The target is bacterial alkylmercury lyase: MRIEVFYIAGCPNAQPTVERVAGVLKDLGITAEIVQLPVSDPASASAIRFLGSPTIHVNGVDAEPSARTFNQFGLMCRTYLEGPRSEGVPSTGLIRQALLEALSPREPKMGETR

The starting design is an antibody Fv, with each chain numbered sequentially (H: heavy, L: light, target residues unprefixed): VH: QVQLQESGPGLVKPSETLSLTCTVSGGSINDKWVNWGWIRQPPGKGLEWIGSIDSDGSTNYNPSLKSRVTISVDTSKNQFSLKMNSMTAADTAVYYCARRDFEFNSKTNTLSQTPKGYWGQGTLVTVSS VL: QSALTQPPSVSGAPGQRVAISCTGSSANIGVGDNVHWYQQLPRTAPKLLIYGNDKRASGVPDRFSGSQSGTSASLVITGLQPEDEADYFCQSLDVNLDAWVFGTGTKVTVL

Co-folded model of the target and the binder:
């Protein structure tokens, strides 16, 4: 399992996101390395499907299922919806589901509620 | 040296709520890279995971028990607790609290488990009329 | 809830090799480096023995080794000692249940 956190230089939410991913891995009981990768230009943002800082990919797939169809790539801040609130760091629940999907031997159903 | 000690009643009546507490000494309940858990073992049988809690209060429960289990932290007492509703004879077991340690290397962004794990001595809970 | 399958018992003479299997499914074994082993001496709490498939916990002699292949894991004890007589449990994450699952347990008897 490969976990990548993409960020813009100076993003205040990059390291908090890495630490939240690590916290979820701890709760799952899984050891891993989290690769932190800067995005410095619009061509790179488009090539990797970067939806703003921070972006998490698990095995090359965006951790947020609803965002996987978005095409608005660029050097920008990303916000994550937590019900009526938006945050600059993805929730533990979003991260947990993305990690469990990547570890699953079956094809996950998009948008299915557990 | 980190030590864990379970406390609570040894006897619970059917349909009542079990309440157990784990007291932590030699370490902090607020340690960020630690997972706190409850595990039980029916007499002469295997181990069953009940659930876990981390320092930010995030919980995860065994799906077979989730509807009647609550795990919580009391930071002022350096303790975490288990409540289990609607006890039956099938819930008779030794109940353990446990701690799993992790290490996060912020230079390499690597999470690894440490070679240490801690368990309490266990407390027998009997469910009987 | 699923349990990981272990033989109920294994035995060996002092100095011999014993192996304990832990059989699961693609949902719980072979999913990252997360198969753990515990030793439980009579009337005591379990003690971490092996973590992350193959790493020894603190103070565990190198005659204990763990491995994982496919949907199975194995604990091997070489140079069997009388003090190794105990119950042994494997444990992993089941990703479909989002839950920790333990093995059924194996009693090691030293003859």

All structures and outcomes are computed rather than measured, with each effect derived by comparing predicted interfaces.

Predicted binding strength for the H:N109L, L:W100Y variant is far lower than for its parent, the starting design. In the parent, H:N109 of CDR-H3 rests against V18 and I34, pairs its backbone with that of I34 and hydrogen bonds to Q36, while L:W100 of CDR-L3 only grazes L28. Leucine removes a polar amide, and tyrosine replaces the indole with a smaller ring bearing a hydroxyl. The variant cannot be placed reliably on the target, and the loss cannot be assigned to either mutation. Both are discarded.

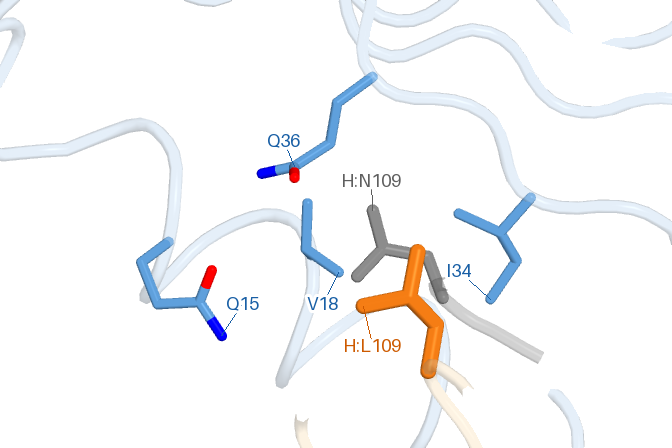
H:N109L is shown with the old side chain in gray, the new one in orange and target residues Q15, V18, I34 and Q36 in blue. Here and below, any dashes link polar atoms that lie close in one sampled model; some don't hold up in repeat predictions, and the text doesn't count them.

Carrying H:T110Q, the modelled complex appears less stable than the parent. H:T110, in CDR-H3, makes only marginal contact with A32 and E33, and the position of the glutamine is uncertain. These contacts do not explain the loss, although the short, β-branched threonine may help shape the loop. Threonine is retained.

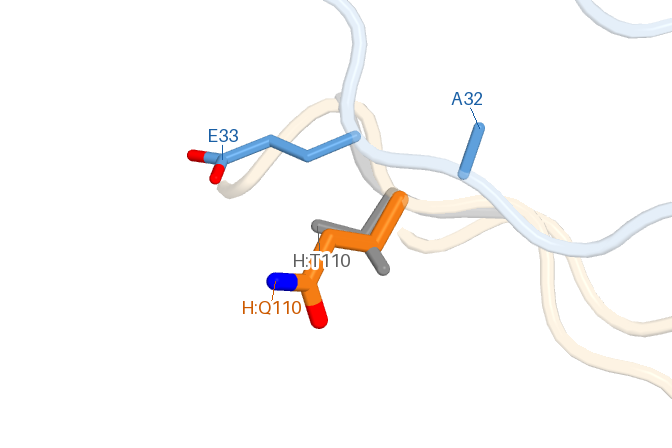
H:T110Q is shown beside target residues A32 and E33.

If H:F104I and H:T110D are made, the Fv is predicted to bind much worse. The H:F104 ring in CDR-H3 lies against V18 and A22 on a target helix, and H:T110 sits at the edge of A32 and E33. No dependable binding mode emerges for the variant. Isoleucine may cover the helix less well than a flat ring, and aspartate may be repelled by E33, but the two effects are not separated. The parent is unchanged.

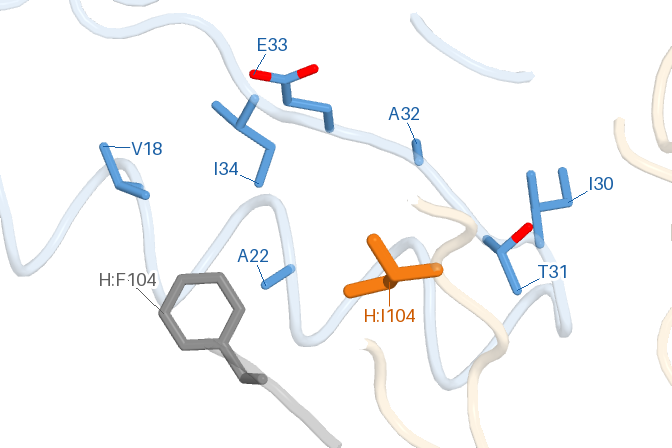
H:F104I is overlaid on the parent's pose, with target residues including V18, A22 and I34.

Computed binding strength for the H:R100Y, L:D33M variant falls far below that of the parent. H:R100 in CDR-H3 just reaches G29, and L:D33 in CDR-L1 just reaches T31. Such light contacts do not account for the result, and the variant has no trustworthy pose to inspect. Each mutation removes a charge that might support the antibody's own loops. Neither is kept.

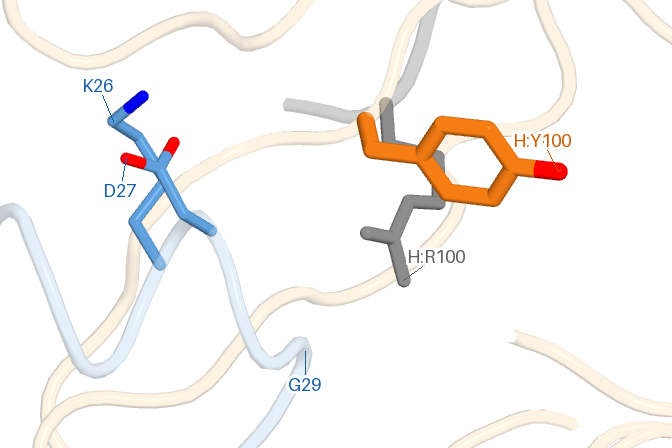
H:R100Y is overlaid on the parent's pose near target residues K26, D27 and G29.

With H:F104L and L:L93F, the predicted complex appears much less stable than the parent. Before mutation, H:F104 covers V18 and A22, and L:L93 of CDR-L3 nestles against L28 and I30. The new contacts cannot be established. Both positions remain hydrophobic, which suggests that size or shape matters at one or both. The pair is dropped.

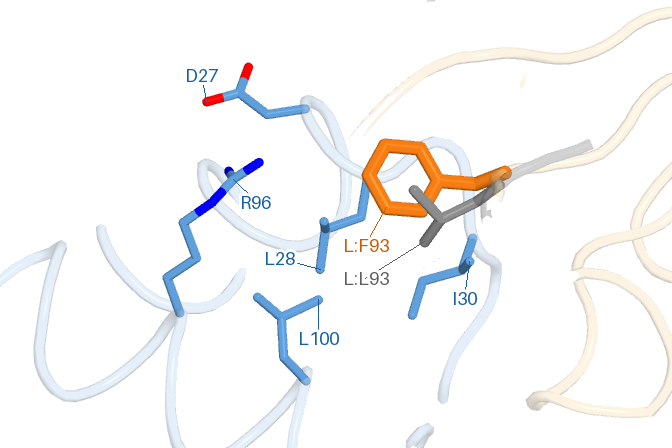
L:L93F is shown among target residues D27, L28, I30, R96 and L100.

If L:V31A and L:N96R are made, the Fv is expected to bind better. In CDR-L1, L:V31 leans on L103, which the smaller alanine only brushes. In CDR-L3, L:N96 skims S104 and P105, and the arginine skims P105 alone. The new contacts arise elsewhere: H:N60 hydrogen bonds to target R96, and L:W100 settles against L28 and G29. The benefit may therefore come from a small change in how the Fv sits, though neither mutation can be credited alone. This variant becomes the parent.

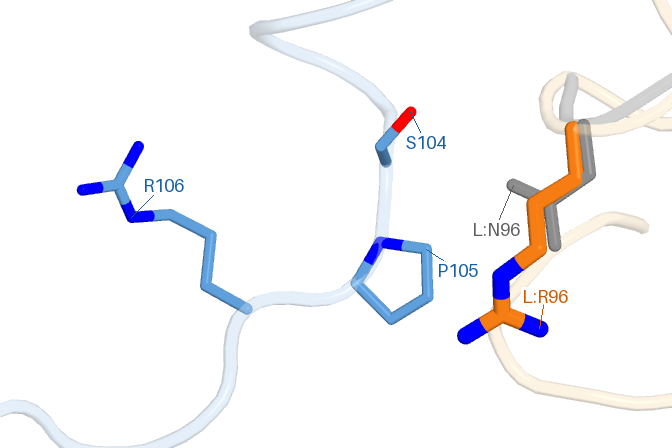
L:N96R is shown beside target residues S104, P105 and R106.

Predicted binding strength for the H:D56E, H:N109L variant is higher than for the parent. H:D56 in CDR-H2 has no consistent target contact, whereas the longer glutamate just reaches T92. H:L109 gives up the asparagine's hydrogen bonds to I34 and Q36 and its contact with V18, and lies along the strand residues I34 and V35. Elsewhere, H:W33 gains contact with G23, while the hydrogen bond from H:N60 to target R96 and the backbone bond from H:L111 to A32 disappear.

Nonpolar packing on the strand plausibly offsets the lost hydrogen bonds, but H:D56E may also contribute. Since H:N109L was in the first variant too, that loss probably reflects L:W100Y or the different background. Both H:D56E and H:N109L are carried forward.

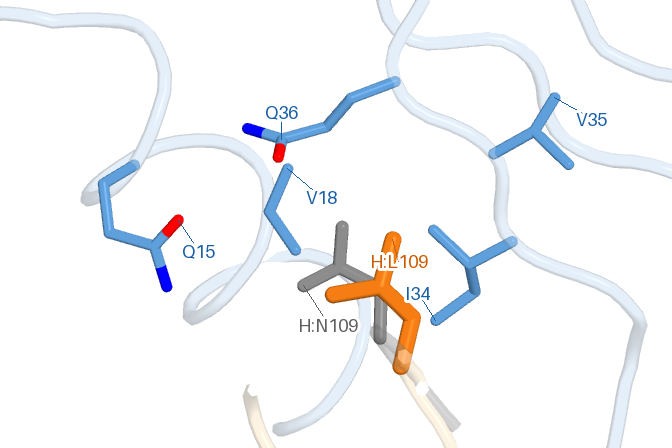
H:N109L is shown with target residues Q15, V18, I34, V35 and Q36.

Carrying H:Q113V, the modelled complex appears far less stable than the parent. H:Q113 of CDR-H3 has only a glancing contact with G29, and the valine variant finds no reliable placement. So slight a contact does not explain so large a loss. A β-branched, nonpolar residue may disturb the conformation of the loop. Glutamine stays.

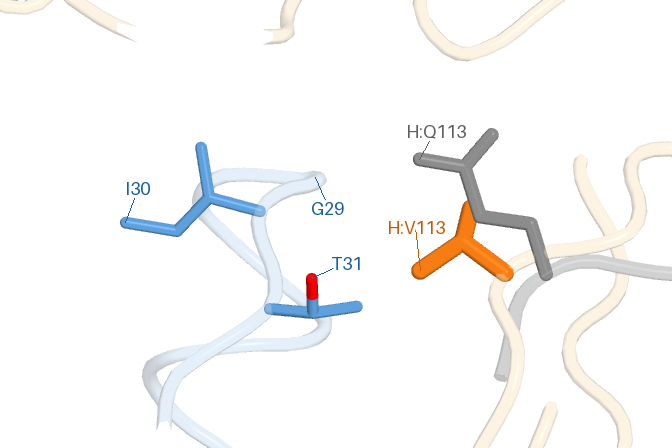
H:Q113V is overlaid on the parent's pose near target residues G29, I30 and T31.

If L:A31I and L:L93W are made, the Fv is predicted to bind far worse. In the parent, L:A31 lightly meets L103 and L:L93 sits against L28, but the variant's contacts are unresolved. As with L:L93F, an aromatic ring at this position accompanies a large loss, hinting at limited room beside L28. Both variants include a second mutation, however, and the bulkier L:I31 could be responsible here. Neither mutation is adopted.

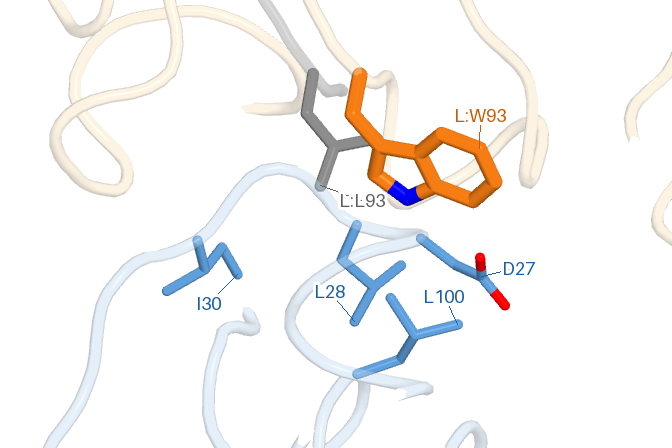
L:L93W is shown among target residues D27, L28, I30 and L100.

Modelled binding strength for the H:D54F, H:F104W variant is much lower than for the parent. H:D54 of CDR-H2 forms a salt bridge with K26 while lying against the like-charged D27, and H:F104 rests on A22. Phenylalanine would relieve any repulsion from D27 but forfeit the salt bridge, and tryptophan may be too large for the site over A22. Without a credible pose, either explanation remains tentative. The parent is retained.

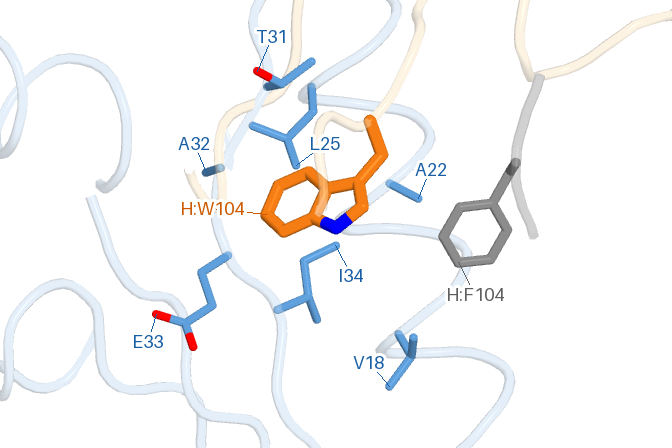
H:F104W is overlaid on the parent's pose, with target residues including V18, A22, L25 and I34.

With H:D54L and H:F102V, the computed complex appears far less stable than the parent. Leucine is close to aspartate in size but cannot pair with the charge of K26. H:F102 of CDR-H3 spans K26 and G29, a surface that valine would probably cover less fully. The variant's binding mode is undetermined, but both mutations alter partners of K26, which suggests that this lysine is an anchor. Both are rejected.

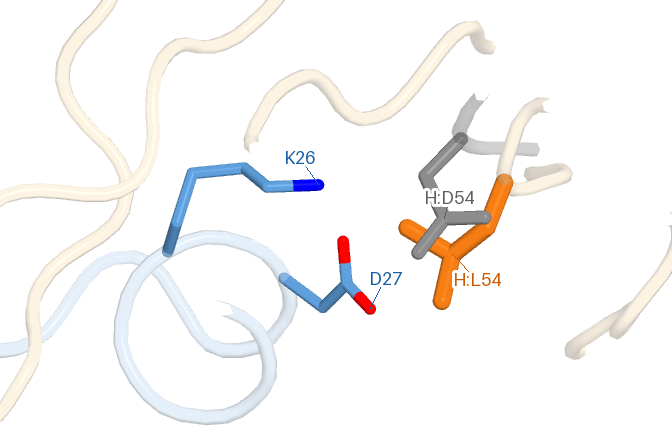
H:D54L is overlaid on the parent's pose beside target residues K26 and D27.

If H:D54E and H:F104L are made, the Fv is expected to bind much worse. The parent's salt bridge to K26 and ring contact with A22 are again at stake, and the variant cannot be positioned with confidence. Glutamate preserves the charge, so charge alone is not enough to sustain this variant. Its extra methylene may misplace the carboxylate between K26 and D27, or the loss may stem from H:F104L, which also features in an earlier unfavorable pair. The parent stands.

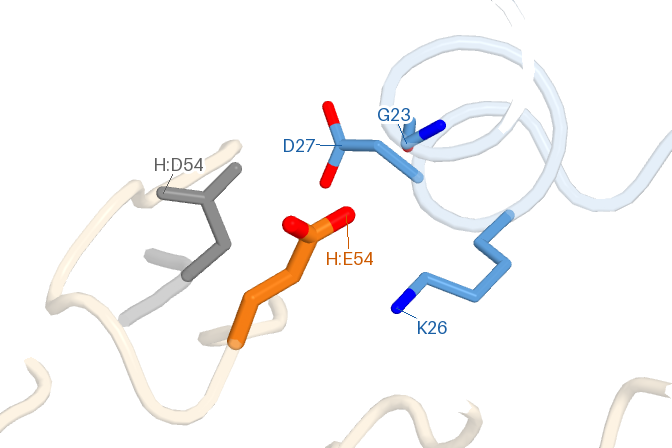
H:D54E is shown with target residues G23, K26 and D27.

Predicted binding strength for the H:L111Y variant is far lower than for the parent. H:L111 of CDR-H3 fits against L25 and K26 on the target helix, whereas the tyrosine variant has no well-defined placement. The loss belongs to this single mutation, and a likely reason is that the site suits a compact aliphatic group better than a long ring with a polar tip. Leucine is kept.

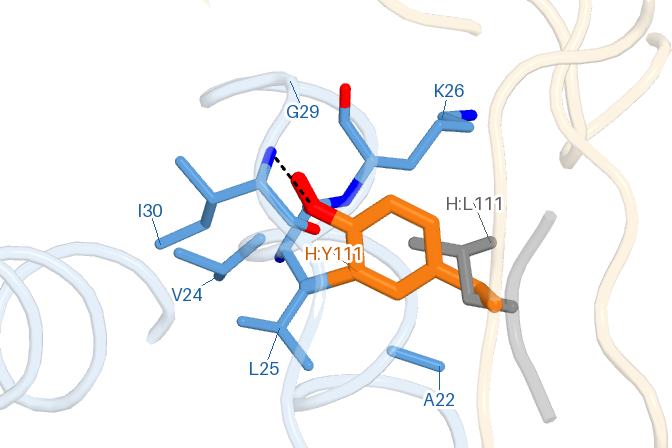
H:L111Y is shown with target residues including A22, L25, K26 and I30.

Carrying L:W100F, the modelled complex appears more stable than the parent. The tryptophan contacts L28 and G29, whereas phenylalanine keeps only L28, and H:W33 loses its contact with G23. The gain is thus not evident from the contacts. A smaller, wholly nonpolar ring may fit more easily beside L28. The tyrosine tried earlier differs by only a hydroxyl, but it came with another mutation and in another parent, so the comparison is indirect. L:W100F is carried forward.

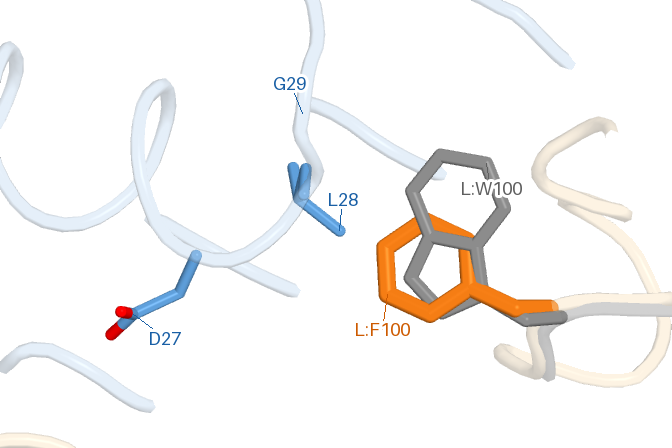
L:W100F is shown beside target residues D27, L28 and G29.

The best design overall combines H:D56E, H:N109L, L:V31A, L:N96R and L:W100F. It is predicted to bind far better than the starting design, and its interface is modelled with confidence.

Final design: VH: QVQLQESGPGLVKPSETLSLTCTVSGGSINDKWVNWGWIRQPPGKGLEWIGSIDSEGSTNYNPSLKSRVTISVDTSKNQFSLKMNSMTAADTAVYYCARRDFEFNSKTLTLSQTPKGYWGQGTLVTVSS VL: QSALTQPPSVSGAPGQRVAISCTGSSANIGAGDNVHWYQQLPRTAPKLLIYGNDKRASGVPDRFSGSQSGTSASLVITGLQPEDEADYFCQSLDVRLDAFVFGTGTKVTVL

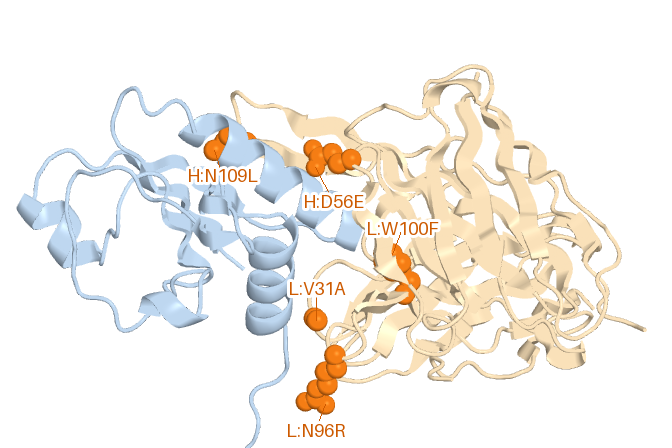
The whole final complex is shown with the target in pale blue, the Fv in pale orange and the side chains that differ from the start as orange spheres.

The predictions favor a binder that surrounds the target helix from E19 to L28 with closely fitted hydrophobic groups and a few complementary polar ones. K26 is central, pairing with the short acidic H:D54 and packing against H:W33, H:F102 and H:L111. H:K32 forms a salt bridge with E19, H:N35 hydrogen bonds to D27, and the H:F104 ring covers A22. The favored design also sets aliphatic H:L109 along I34 to Q36, and places L:L93 and the plain phenyl ring of L:F100 against L28. Toward the target's C terminus, acidic L:D98 pairs with target R96, nonpolar L:V95 meets L100, L103 and S104, and L:S26, L:A27 and L:R96 flank P105.

The clearest mutations to avoid are H:L111Y, H:Q113V and, less severely, H:T110Q, each predicted to weaken binding on its own. The latter two show that CDR-H3 residues with little target contact are not necessarily free to change. On the evidence of paired mutations only, the predictions also disfavor replacing H:D54 or H:F104, even conservatively, and enlarging L:L93 to an aromatic residue.